Sequence changes in a minibinder against a MarR family transcriptional regulator

The target was a MarR family transcriptional regulator.

Target sequence: MTEDELFNRRTLGMRMAMVVRQWRAIIDDAVTDTGLTQSSWTVMMQLSLLGDNVSVSELAEVQGIELPPLMRTLAQLEKQGYLLRTISPYDKRCRLLQLTPKGRALLQTLTEVIEACQQRVTQNIPAADMDTFSNTLNQLACNMRHLRK

Starting binder sequence: SREALKRLVIRLSDIVVAGYQRARAEEEAIEEEEDEDDEEGEERRRAYRRLQQRYFAIARALSRFWERHLPN

Predicted complex (target, then binder):
Amino acid sequence: MTEDELFNRRTLGMRMAMVVRQWRAIIDDAVTDTGLTQSSWTVMMQLSLLGDNVSVSELAEVQGIELPPLMRTLAQLEKQGYLLRTISPYDKRCRLLQLTPKGRALLQTLTEVIEACQQRVTQNIPAADMDTFSNTLNQLACNMRHLRK
Amino acid sequence: SREALKRLVIRLSDIVVAGYQRARAEEEAIEEEEDEDDEEGEERRRAYRRLQQRYFAIARALSRFWERHLPN
């Protein structure tokens, strides 16, 4: 049985998981020179999206990961000077995060690399097909959020 | 030049981050001291936390300047 035949026999959920793992491996290889782990570049990308003064709890929830491994990644990024953490003046259980200029420079590099990877992965796929896929993906995400309520 | 300004902003950020990290380490050292009636220890901790907040605010201002004026 060919690899393509084996992939096509899997459930939708399994195929999505396999594709995401392959994508992450491609990004890891492409960002090797930065020295960042997958956990580190994933956190950096999420902070770019969520903006300044995101709480650690909010970040953990968005990523769907446990606090202890997230705290280790944040400590490493803070040590390298890419972000800062502070205890909220309004809630001592809450820690706020922000990117430094050095962190924003790293993000610019990461964004360029990730965009190049995405271009290569999708270059043989018609734009109309990618638009349709994007809309379907948005609908799946919406349906799953509703089922979890 | 634009690249020279980027390097300057990163250098300024590194100085501010170092100040933040020193203030955090100083607060942490005070927390390791044990003293049942140490009102001065509490005030020193609060002073270092205010310093951390000041450095955090400066780092945020530098980060927002970068975002507004220095994107690729």

All structures and outcomes reported here are a model's predictions, and none was measured in a laboratory.

The first variant, R60H in the binder's second helix, left predicted binding essentially unchanged. Arginine had packed against target Q98. Histidine kept that contact, added a hydrogen bond to the same residue and reached target D52, but the additions brought no clear benefit. The starting design remained the running best.

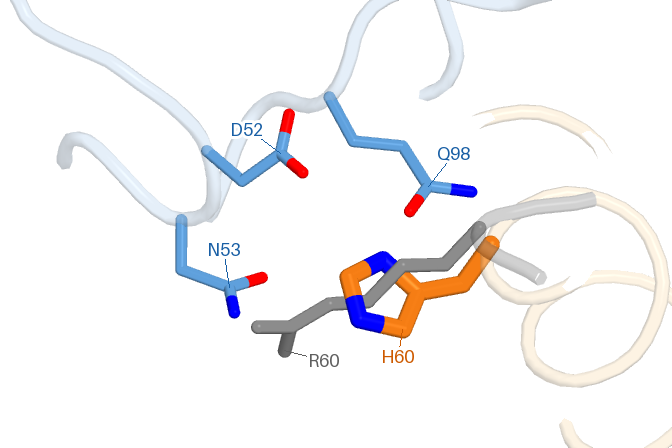
R60H near target D52, N53 and Q98, with the old side chain in gray, the new one in orange and target residues in blue. Throughout, dashed lines are the polar contacts of just the one model drawn; only those that persist from model to model count as bonds in the text.

Q21N in the first helix and W66Y in the second were together computed to be unfavorable. Binder Q21 had hydrogen-bonded to the backbone of target E78, and binder W66 had rested against target P101, R104, A105 and Q108. Shorter reach at 21 or an altered ring at 66 could have mattered, but the variant could not be placed reliably on the target. Neither change was kept.

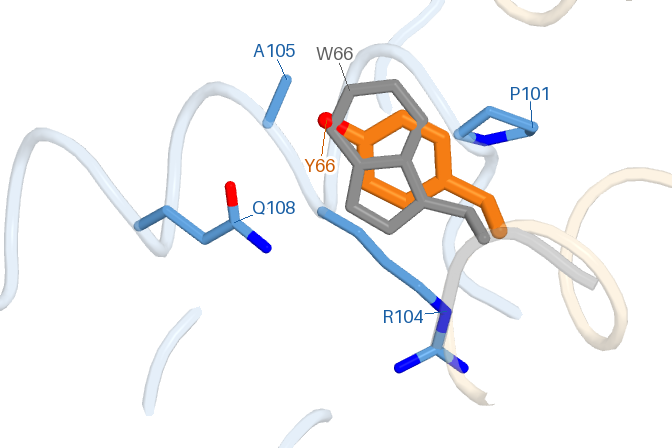
W66Y beside target P101, R104, A105 and Q108.

With K6Q in the first helix, predicted binding stayed about the same. The lysine had only grazed target Q108, and glutamine made no persistent contact. Binder W66 also lost its packing against target Q108, at no evident cost. K6 was retained.

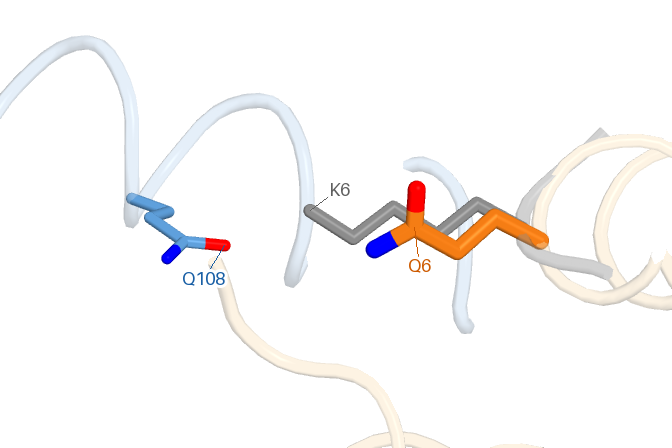
K6Q and target Q108.

E67S in the second helix made little difference to the modelled interface. Glutamate had packed against target R104 and formed a salt bridge with it, whereas serine offered a hydrogen bond. Binder N72 also stopped packing against target Q108. The salt bridge therefore appeared dispensable, although the change was not adopted.

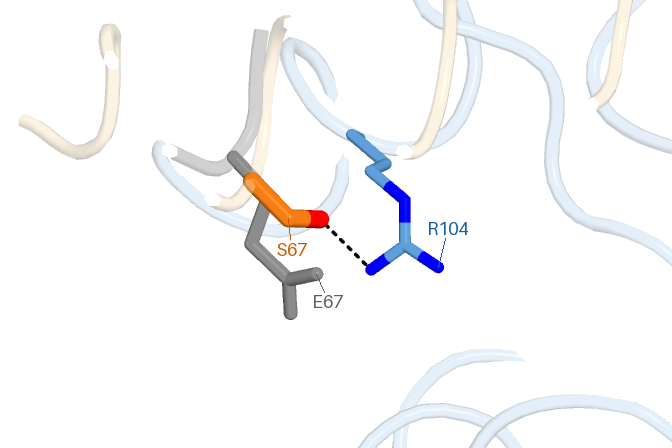
E67S next to target R104.

Y20H, in the first helix, improved predicted binding and became the running best. Histidine preserved tyrosine's packing against target L84 and its hydrogen bond to the backbone of target R85, but lost the hydrogen bond to target E78. Elsewhere, binder R60 gained a hydrogen bond to target N53, and binder R49 approached the similarly charged target K92. A smaller side chain may have settled more easily against the target strand, though the contacts did not establish this.

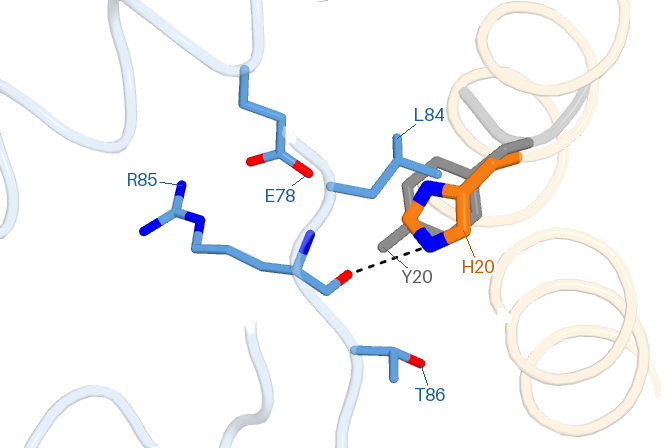
Y20H with target E78, L84, R85 and T86.

The modelled interface deteriorated with S63G in the second helix. Serine had hydrogen-bonded to target Q98, R104 and the backbone of L99, while glycine only brushed target P101 and R104. New polar contacts from binder F56 and R60 did not compensate. Removing the hydroxyl probably cost a well-placed anchor, and glycine may also have loosened the helix. S63 stayed.

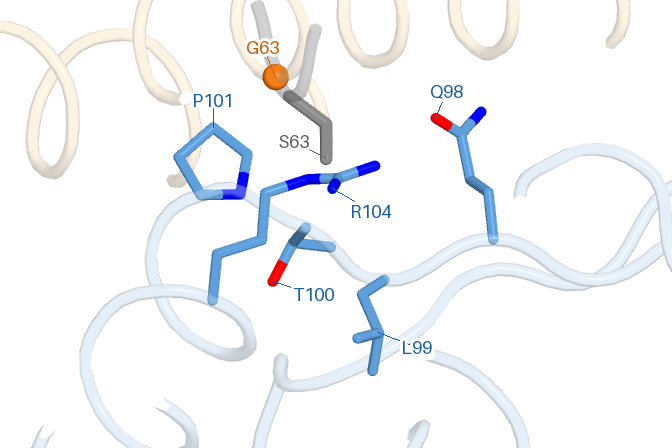
S63G among target Q98, L99, T100, P101 and R104.

A59V, also in the second helix, made the binder more likely to bind, by the model. Alanine had scarcely reached target L84, Q98 and P101, whereas valine packed against target L84 and T100. At target P101, binder I10 gained packing as binder L62 lost it. The larger nonpolar side chain plausibly filled spare room, and V59 joined H20 in the running best.

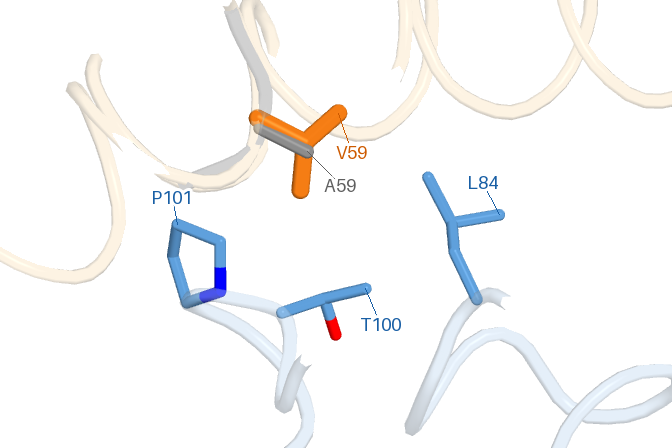
A59V facing target L84, T100 and P101.

Combining I10V in the first helix with R64Q in the second reduced predicted binding. Valine maintained isoleucine's packing against target P101 and K102. Glutamine exchanged arginine's packing and salt bridge with target D52 for a hydrogen bond, and binder S63 lost bonds to target Q98 and R104. The missing charge pair was a plausible cause, but its effect could not be separated from that of the shorter side chain at 10. Both changes were dropped.

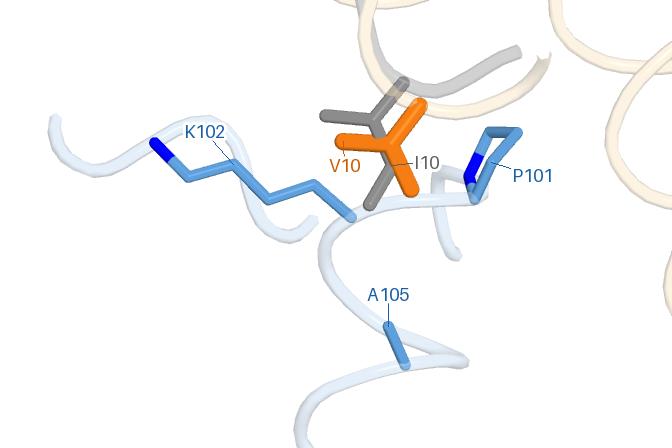
I10V alongside target P101, K102 and A105.

L62R in the second helix was computed to be strongly unfavorable and was discarded. Leucine had been only lightly in contact with target P101, yet the arginine variant had no dependable bound arrangement. Leucine may have supported the binder's own helix packing, or a long, charged side chain may not have fitted beside the target's proline.

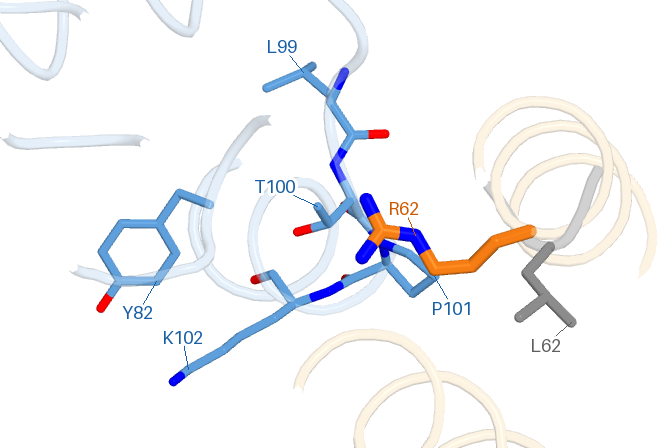
L62R, overlaid on the earlier design's pose, with target Y82, L99, T100, P101 and K102.

Predicted binding was greatly reduced by V59P together with S63E, and the pair was rejected. The changes replaced the valine packed against target L84 and T100 and the serine bonded to target Q98, L99 and R104. The model could not settle on a position for this binder. Proline tends to disrupt helices, and glutamate is much larger than serine, so either could have contributed.

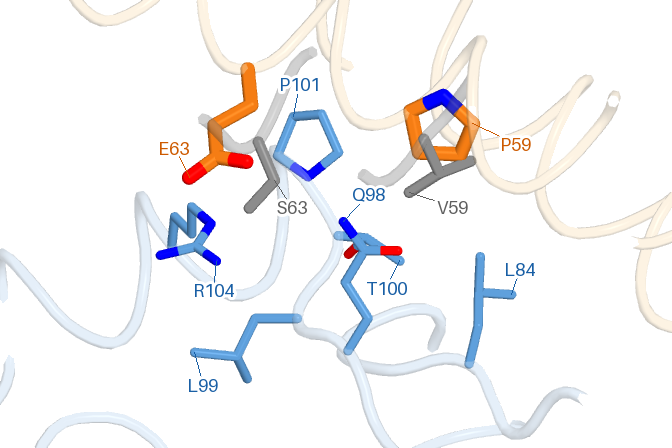
V59P and S63E with target L84, Q98, L99, T100, P101 and R104.

Pairing S63E with F56Q, also in the second helix, made the modelled interface deteriorate sharply. Phenylalanine had covered target strand residues L84, R85, T86, L96, L97 and Q98. Glutamine retained packing only at target T86, with hydrogen bonds to target I87 and Q98. Glutamate formed a salt bridge with target R104 but lost serine's bonds to target Q98 and L99, and binder I10, H20 and Q53 lost contacts too. The new polar contacts apparently could not replace the broad aromatic packing and the serine's network. Neither change was kept.

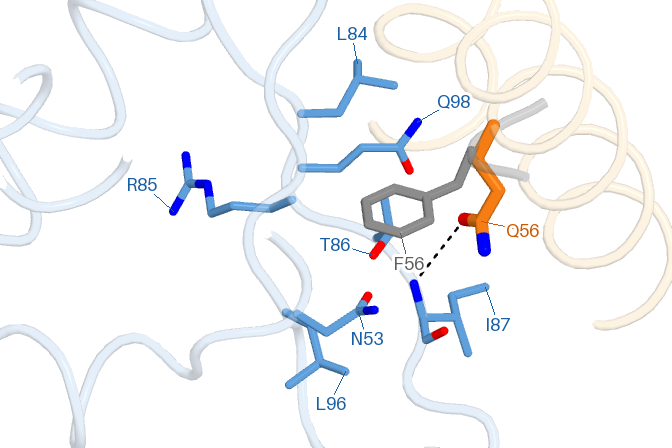
F56Q with target N53, L84, R85, T86, I87, L96 and Q98.

Q52N in the binder's second helix had no appreciable effect on predicted binding. Both amide side chains made only glancing contact with target T86, consistent with a peripheral position. The running best kept Q52.

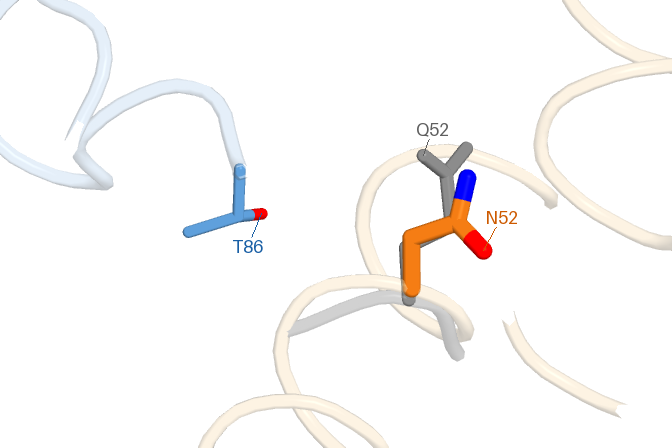
Q52N near target T86.

H20M likewise left predicted binding roughly unchanged. Methionine packed against target L84 but lacked histidine's hydrogen bond to the backbone of target R85. Binder R24 took up a bond to that backbone, and binder Q53 gained one to target T86. Position 20 thus seemed to need neither a ring nor a hydrogen bond of its own. H20 remained in place.

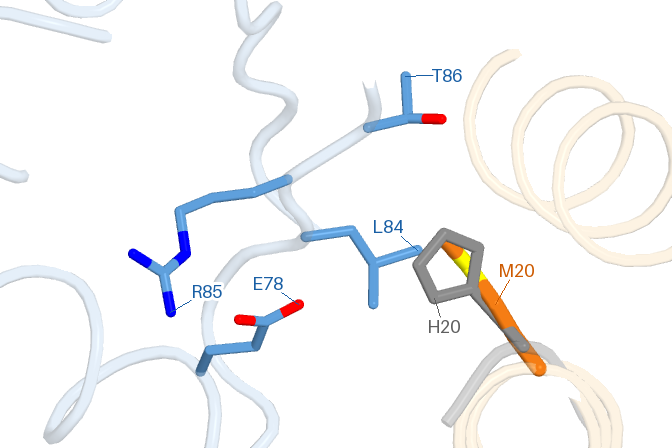
H20M with target E78, L84, R85 and T86.

The I10R variant was less likely to bind, by the model, and was set aside. Arginine packed against target P101 and K102 as isoleucine had, while binder W66 lost its packing against target Q108 and binder R24 gained a bond to the backbone of target R85. These shifts did not clearly explain the outcome, but a positive charge beside target K102 may have been unwelcome.

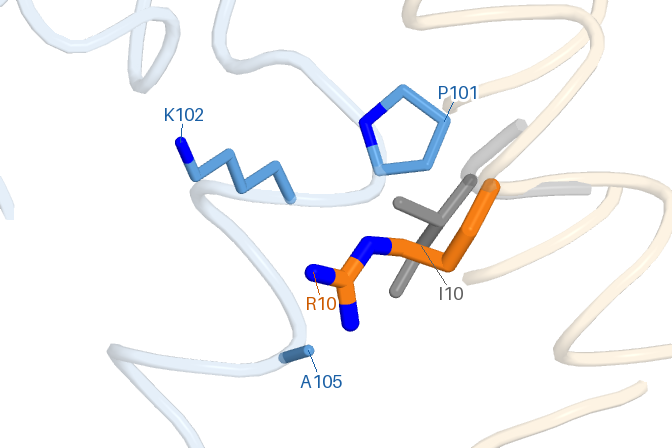
I10R alongside target P101, K102 and A105.

E67W reduced predicted binding. Tryptophan still packed against target R104, without the salt bridge, and binder S63 lost its hydrogen bond to target Q98. Because serine had been tolerated at 67, the bulk of the ring was a likelier cause than the lost charge. The change was not carried forward.

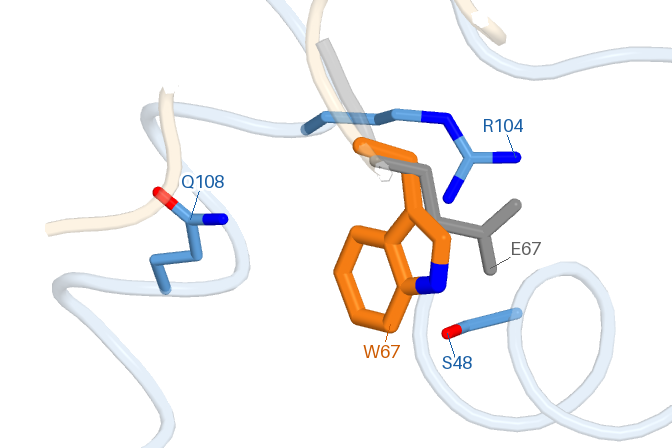
E67W with target S48, R104 and Q108.

R24G in the first helix, combined with E67R, was computed to be highly unfavorable. Binder R24 had formed a salt bridge with target E78, despite lying near the positive target R85, and binder E67 had paired with target R104. No trustworthy complex emerged. The lost bridge at 24, glycine's flexibility or arginine's fit at 67 could each have been involved. The running best stood.

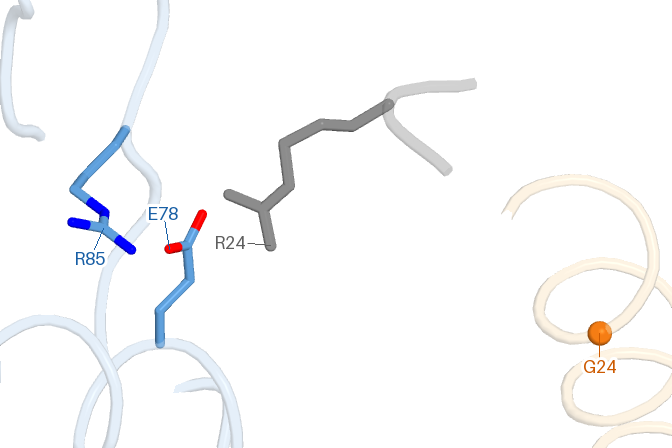
R24G, overlaid on the earlier design's pose, with target E78 and R85.

With Q53K and R60Y, both in the second helix, the modelled interface deteriorated. Lysine lost binder Q53's hydrogen bond to the backbone of target I87 and found no lasting substitute. Tyrosine packed against target D52 and Q98 but gave up arginine's bond to target N53. Binder F56 also lost packing against target L96 and L97, and binder S63 its bond to target Q98. The pair may have unsettled the fit along the target strands, and it was not retained.

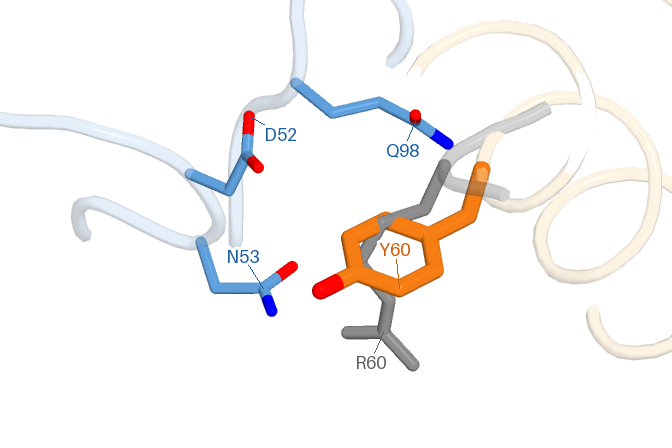
R60Y near target D52, N53 and Q98.

W66F with E67K improved predicted binding, and the pair entered the running best. Phenylalanine preserved tryptophan's packing against target P101, R104, A105 and Q108. Lysine still packed against target R104, although a like-charge pairing replaced the salt bridge, and binder K6 gained a hydrogen bond to target Q108. The smaller ring may have fitted the target helix better, but the contacts did not account well for the gain, and neither change was tested alone.

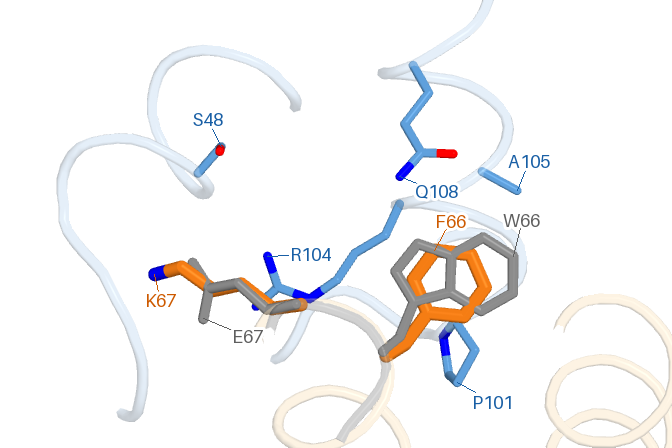
W66F and E67K with target S48, P101, R104, A105 and Q108.

The best design overall carried Y20H, A59V, W66F and E67K. Its predicted binding was greatly improved over that of the starting design, and its interface was modelled with confidence.

Final binder sequence: SREALKRLVIRLSDIVVAGHQRARAEEEAIEEEEDEDDEEGEERRRAYRRLQQRYFAIVRALSRFFKRHLPN

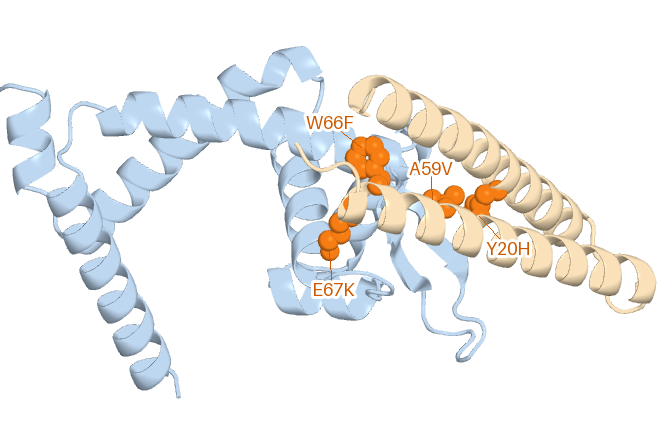
The whole final complex, with the target in pale blue, the binder in pale orange and side chains that differ from the start as orange spheres.

The predictions favored a binder that covered both the target strands around L84 and Q98 and the target helix running from P101. On the strands, binder F56 provided broad aromatic packing, valine outperformed alanine at 59, and histidine did better than tyrosine at 20, with methionine about equal to histidine. On the helix, the favored design placed nonpolar binder V9, I10 and F66 against target P101. Between these surfaces, the small hydroxyl side chain of binder S63 linked target Q98, L99 and R104. Binder R24 and R64 paired with target E78 and D52, although their importance, like that of F56, was suggested only by combined changes. Binder position 67 did not need a negative charge, and positions 6, 52 and 60 each tolerated a polar replacement.

The predictions argued against arginine at binder positions 10 and 62, glycine at 63 and tryptophan at 67. Glycine at 24, glutamine at 56, proline at 59 and glutamate at 63 appeared only in strongly unfavorable pairs and warrant caution. Overall, the model favored close nonpolar packing and an intact network around binder S63, while an added hydrogen bond or salt bridge was no assurance of better predicted binding.